Designing a minibinder against an archaeal DUF3303 protein

This site mixes greasy side chains with charged ones, across helices and neighbouring strands. A binder has to cover the hydrocarbon without stranding a charge or a backbone polar group away from water. The target is a DUF3303 domain-containing protein from Archaea, and the binder has 63 residues. All structures and binding effects here are computed, and none is measured.

Target sequence: MLVMQAVKHPADLCPAYNEKYRAMTVEWYEKIEQLASKHGVKFLGSYSDHMAHIVFALYDTPSMDSLLKMFAEPEMSAPLAFCKGRVFPVYDHKTTLSMIKK

Starting binder: SKLDFDFNEEEKKDLIKAIKQKAKEYGEDWDNLNEDLALLGGLSLYMEYGIDFRELYEEYKAQ

Predicted starting complex, target first:
């Protein structure tokens, strides 16, 4: 199952200008692939919208249990001290095209 | 503030009901979501509002 995570921080709490939040963000980037793999989750990539202060992360998980256990790791939740986020299912364009052509 | 997901299958059923009930307070109709999508919605409530699964479950059971 493909899941997108989107997290947003206020511009005045941006990790580019705050040492504490920068350290949390660096740790997240450095550990996300390992922590995902530990729980059988594939980290497919992370993409930042620097203009909107939004970071996207894409995962392929075999189960909700695997995904929840990954997000239970302290390094995965630490940025929520200064970010708000959500997670939602996403579909590749071939899947969406197949659904709407029927 | 820590995500805790130590629920058996019976407890998950009540947790999912608690998630769907809480979602209505935020204007979301999740009644028709399957179990996986409801749990994903619950994870979003945690990430956006700080509402953890244990808190939701205990509130629901106390009603």
């Amino acid at each position: 199952m493909l899941v997108m995570q989107a997290v947003k921080h206020p511009a005045d709490l941006c990790p580019a200008y705050n040492e504490k939040y920068r350290a949390m963000t660096v740790e997240w980037y450095e550990k996300i692939e390992q922590l995902a793999s530990k729980h059988g989750v594939k980290f497919l990539g992370s993409y930042s919208d620097h203009m909107a202060h939004i970071v996207f992360a894409l995962y392929d998980t075999p189960s909700m249990d695997s995904l929840l256990k990954m997000f239970a790791e302290p390094e995965m939740s630490a940025p929520l001290a200064f970010c708000k986020g959500r997670v939602f299912p996403v579909y590749d364009h071939k899947t969406t095209l197949s659904m709407i052509k029927k | 503030s820590k995500l805790d997901f130590d629920f058996n299958e019976e407890e998950k059923k009540d947790l999912i009901k608690a998630i769907k009930q809480k979602a209505k307070e935020y204007g979301e109709d999740w009644d028709n979501l399957n179990e996986d999508l409801a749990l994903l919605g619950g994870l979003s409530l945690y990430m956006e509002y700080g509402i953890d699964f244990r808190e939701l479950y205990e509130e629901y059971k106390a009603q």

Each candidate edits the reference, meaning the best binder so far.

Candidate 1. The L39R/S44E/M47A/E48W mutant should bind far less avidly than the reference. All four edits lie in helix 2, where L39 rests on target M64, S44 and E48 hydrogen-bond to the target's backbone, and M47 spans target F71, L80 and G85 to V87. Losing methionine's reach could be costly, but the mutant has no reliable pose and no edit can be singled out.

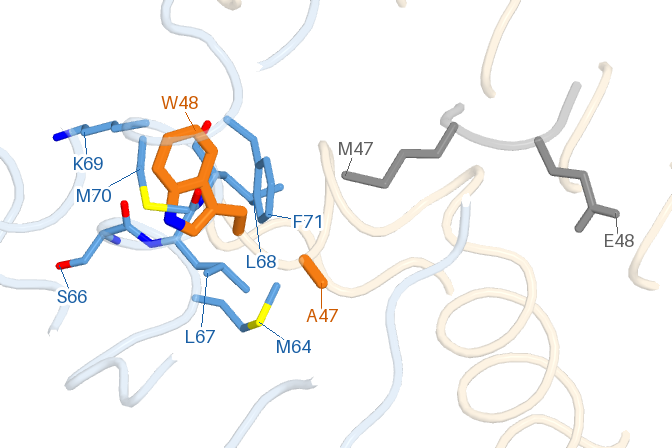
M47A and E48W laid onto the earlier pose, with old side chains gray, new ones orange, and target residues, including M64, L68 and F71, blue. Throughout, dashed lines are the polar contacts of just the one model drawn; only those that persist from model to model count as bonds in the text.

Candidate 2. If L3F is applied, predicted binding drops sharply. L3, in the binder's opening loop, lies against target F71 and A72. The model cannot place the variant with confidence; perhaps a rigid ring fits poorly where branched leucine sits.

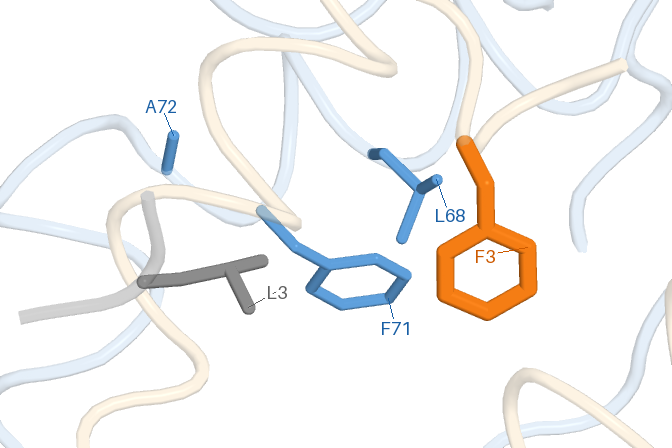
L3F laid onto the earlier pose, beside target L68, F71 and A72.

Candidate 3. Next to the reference, the Y46N variant is expected to bind much worse. Y46 in helix 2 leans on target L80, and small, polar asparagine probably cannot cover that leucine. No dependable pose emerges.

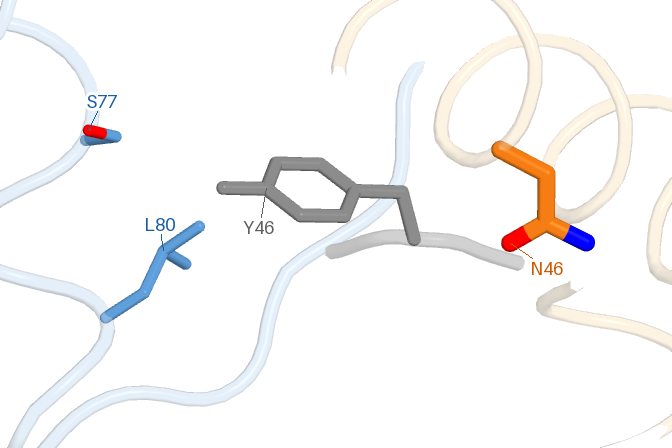
Y46N laid onto the earlier pose, near target S77 and L80.

Candidate 4. After F5I/F53L, the modelled binder holds on far more loosely. Loop residue F5 and helix 3 residue F53 both touch target L68. The replacements are still greasy but smaller, and with the binding mode uncertain, neither can be blamed alone.

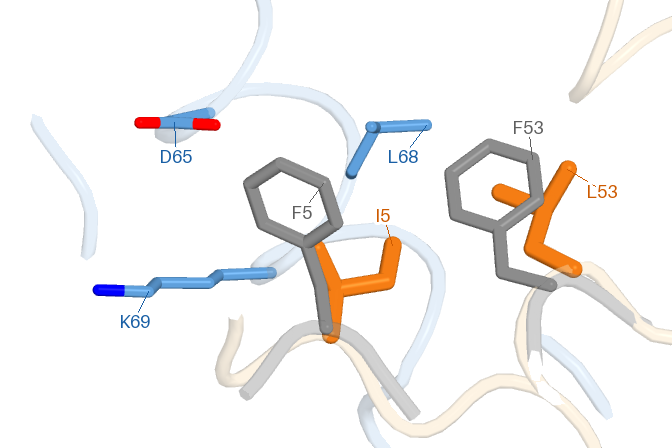
F5I and F53L near target D65, L68 and K69.

Candidate 5. Introducing S44N is predicted to raise binding. Asparagine keeps serine's hydrogen bond to the backbone of target V87 and packs against that valine instead of R86. Binder D36 gains a bond to the target's M64 backbone and touches M1, while F5 reaches target D65. Binder M47 and E48 lose their backbone bonds to target G85, and L37 leaves target P89. The longer side chain apparently reseats helix 2 to net advantage, and this becomes the reference.

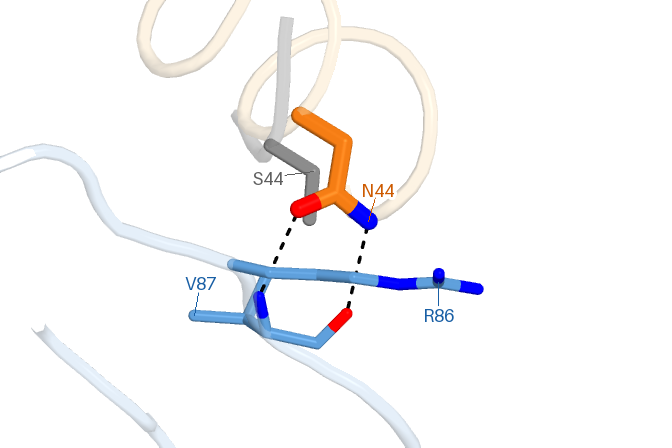
S44N beside target R86 and V87.

Candidate 6. The L39A mutant should bind far less avidly. L39 now covers target M64 and L68 from helix 2. Alanine likely leaves a gap over these nonpolar residues, though there is no trustworthy pose to show it.

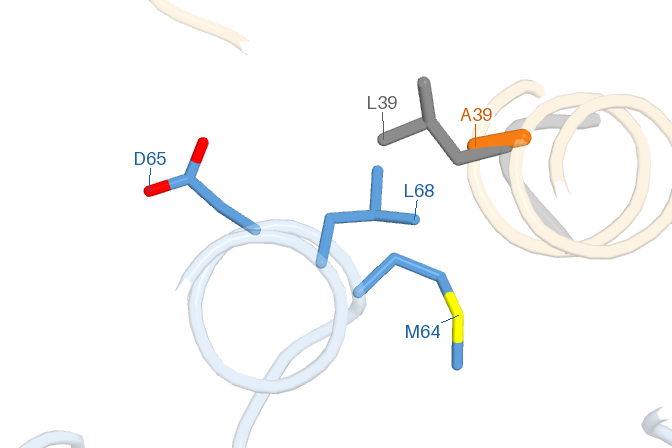
L39A near target M64, D65 and L68.

Candidate 7. With L40F, computed binding falls steeply. L40 in helix 2 nestles among target V3, M64, V87, F88 and P89. The variant's placement is uncertain, but such an enclosed spot may lack room for a ring.

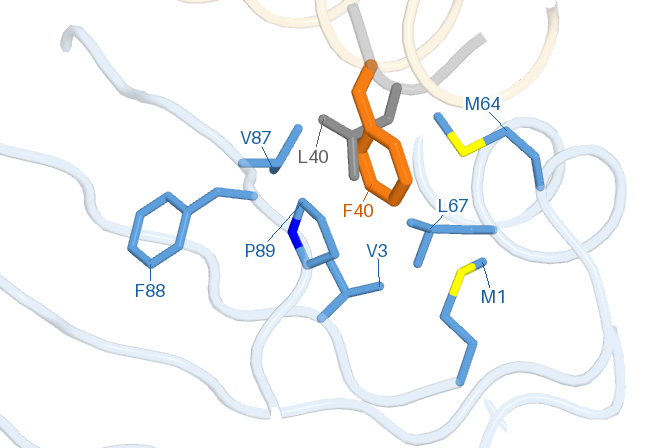
L40F among target V3, M64, V87, F88 and P89.

Candidate 8. The F5N/K12H/D36W/L43F variant is predicted to bind much worse than the reference. The edits remove a ring lying on target L68, helix 1's salt bridge to target D65, and the aspartate bonded to the target's M64 backbone. They also enlarge L43, which meets target L68, F71 and V87. Without a credible pose, these effects cannot be separated.

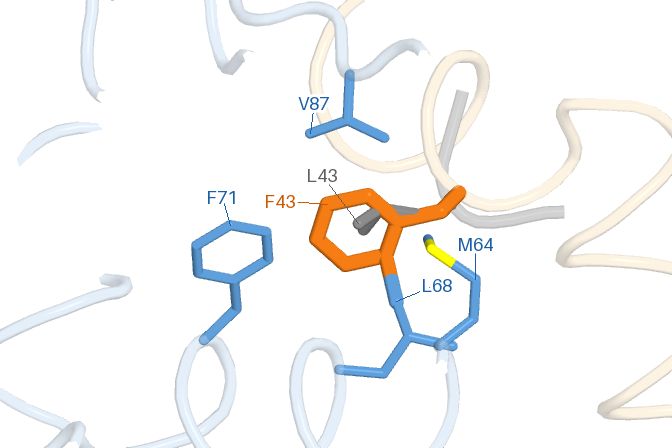
L43F among target M64, L68, F71 and V87.

Candidate 9. After D36R/Y46F, the binder is expected to hold on far more loosely. Arginine cannot accept a hydrogen bond through its side chain as aspartate can, which may matter beside target M64. Phenylalanine keeps the ring that covers target L80 but lacks the hydroxyl. The complex is poorly defined, and either edit could be responsible.

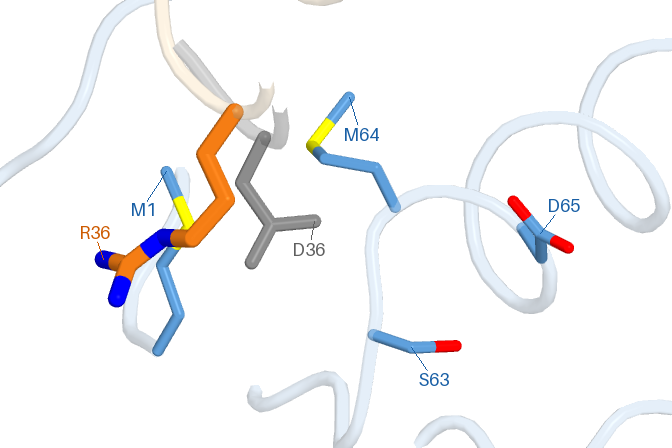
D36R near target M1, S63, M64 and D65.

Candidate 10. Introducing K12Y lowers predicted binding greatly. Neutral tyrosine cannot reproduce the salt bridge from helix 1 to target D65. That is the likely cause, although the model finds no convincing pose.

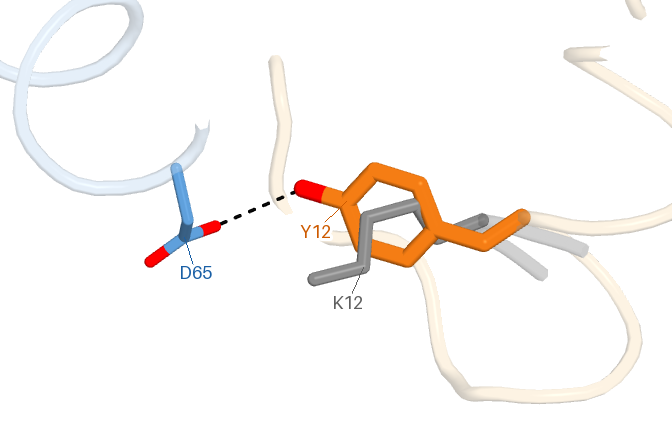
K12Y near target D65.

Candidate 11. The F5Y mutant should bind more avidly than the reference. The ring still lies on target D65, L68 and K69, and the new hydroxyl hydrogen-bonds to D65. Binder E9 also no longer sits close to that like-charged aspartate. Both changes plausibly help, and F5Y is carried forward.

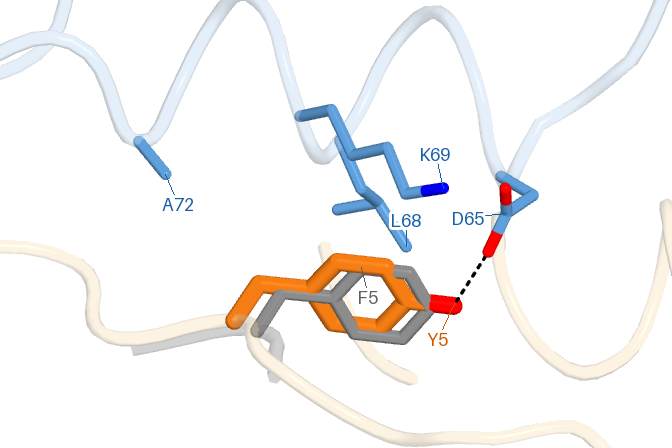
F5Y beside target D65, L68, K69 and A72.

Candidate 12. If K2R/W30F is applied, predicted binding goes up. Both are loop edits. K2 grazes target S77, and R2 brushes P74 as well, while position 30 makes no lasting contact before or after. So small a change in contacts hardly explains the gain. Both edits join the reference.

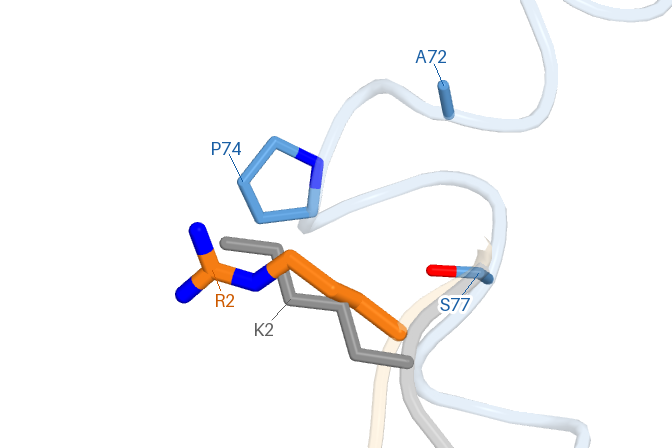
K2R near target A72, P74 and S77.

Candidate 13. Next to the reference, the Y5F variant is modelled as binding worse. Ring packing survives, but the hydrogen bond to target D65 disappears and binder E9 is again near that aspartate. This reversal supports the hydroxyl's value, so Y5 stays.

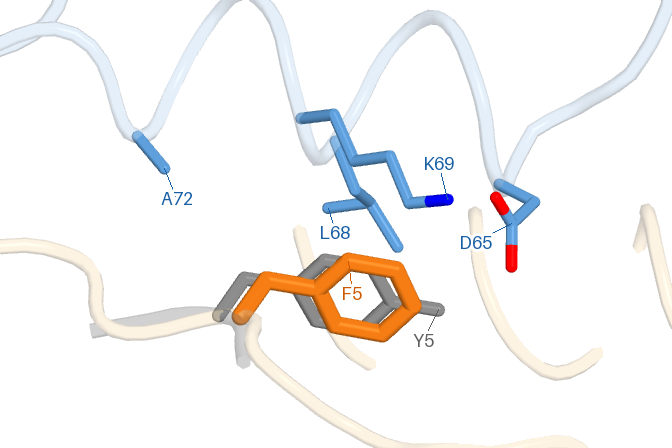
Y5F beside target D65, L68, K69 and A72.

Candidate 14. After L3W/K12Y/L39R/L40F, the predicted hold is far looser, with no settled pose. K12Y and L40F each did badly alone. L3W puts a large ring where leucine meets target F71 and A72, and L39R brings charge to a spot facing target M64 and L68. Their individual shares are unknown.

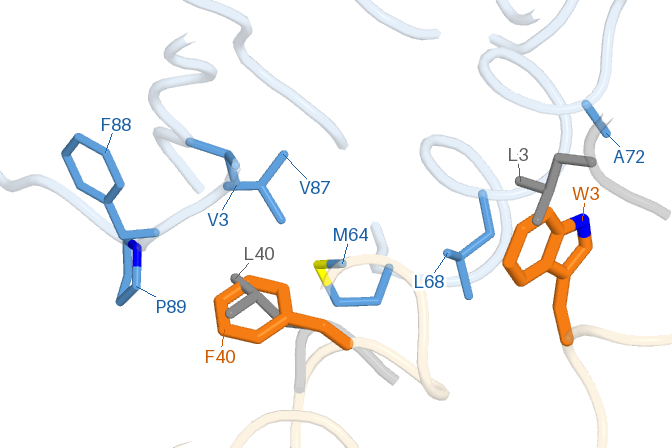
L40F and L3W with target residues including M64, A72, V87 and P89.

Candidate 15. Introducing D36R/E48V is expected to lower binding greatly. R36 still touches target M1 and M64 but loses S63 and the bond to the M64 backbone. E48 only skims target G85, whereas V48 makes a backbone hydrogen bond with target K84. Binder L40 leaves target V3, and E9 approaches target D65. The lost bond at position 36 is a reasonable suspect, but D36R is never tried alone.

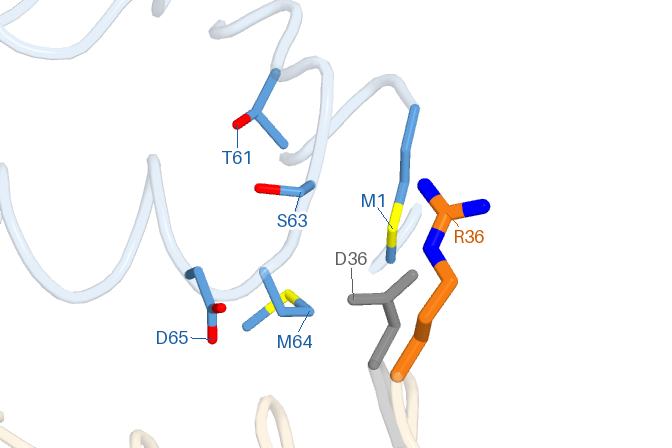
D36R near target M1, T61, S63, M64 and D65.

Candidate 16. The N32D/D52N/F53P/L56I mutant should bind more avidly than the reference. Loop positions 32 and 52 and helix 3 position 56 stay clear of the target, and P53 gives up phenylalanine's contact with target L68. Binder L39 now reaches target D65, and M47 reaches target Q5. The benefit may be indirect, through the binder's own shape, and cannot be assigned to one edit. All four are kept.

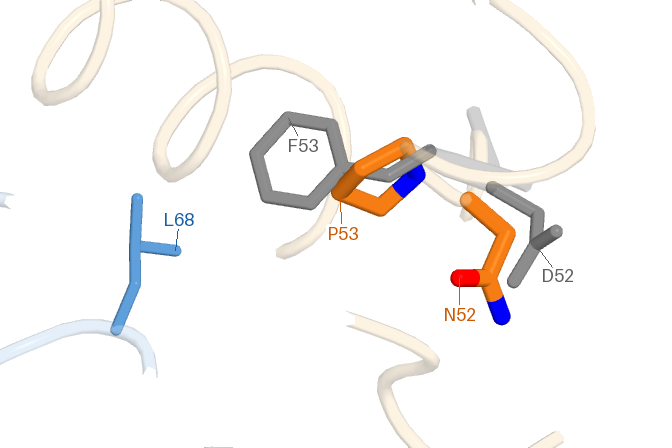
F53P and D52N with target L68.

This last candidate is the best overall. It carries K2R/F5Y/W30F/N32D/S44N/D52N/F53P/L56I and is predicted to bind far better than the starting design, with a confidently modelled interface.

Final binder: SRLDYDFNEEEKKDLIKAIKQKAKEYGEDFDDLNEDLALLGGLNLYMEYGINPREIYEEYKAQ

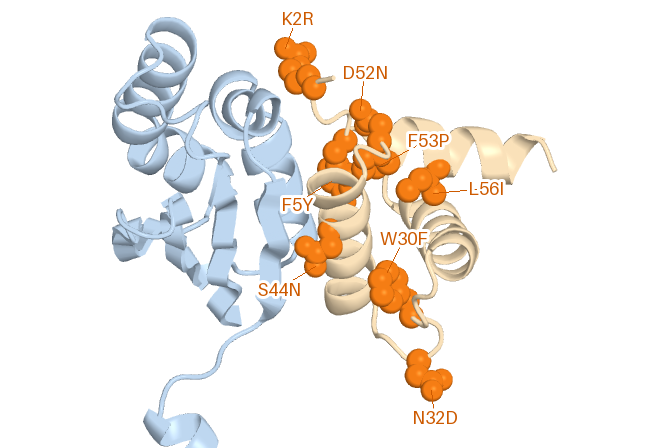
The final complex, with the target pale blue, the binder pale orange and side chains that differ from the start as orange spheres.

The predictions favor a closely fitted nonpolar face on helix 2. Binder L39, L40 and L43 cover target M64, L68, F71 and V87 to P89, while Y46 and M47 cover target L80. Loop residue L3 adds contact with target F71 and A72. The evidence is clearest for leucine at 3, 39 and 40 and tyrosine at 46, each tested by a single edit; L43 and M47 change only in groups. The ring at binder position 53 is dispensable, at least alongside its companion edits.

Around that face, the predictions favor specific polar partners. Target D65 takes a positive charge from binder K12 and a hydroxyl from Y5. Binder N44 bonds to the target's V87 backbone and D36 to its M64 backbone, while E48 pairs with target R86 in the final model. They disfavor phenylalanine at binder positions 3 and 40, alanine at 39, asparagine at 46, loss of the charge at 12 and, less certainly, arginine at 36 or an acidic side chain close to target D65.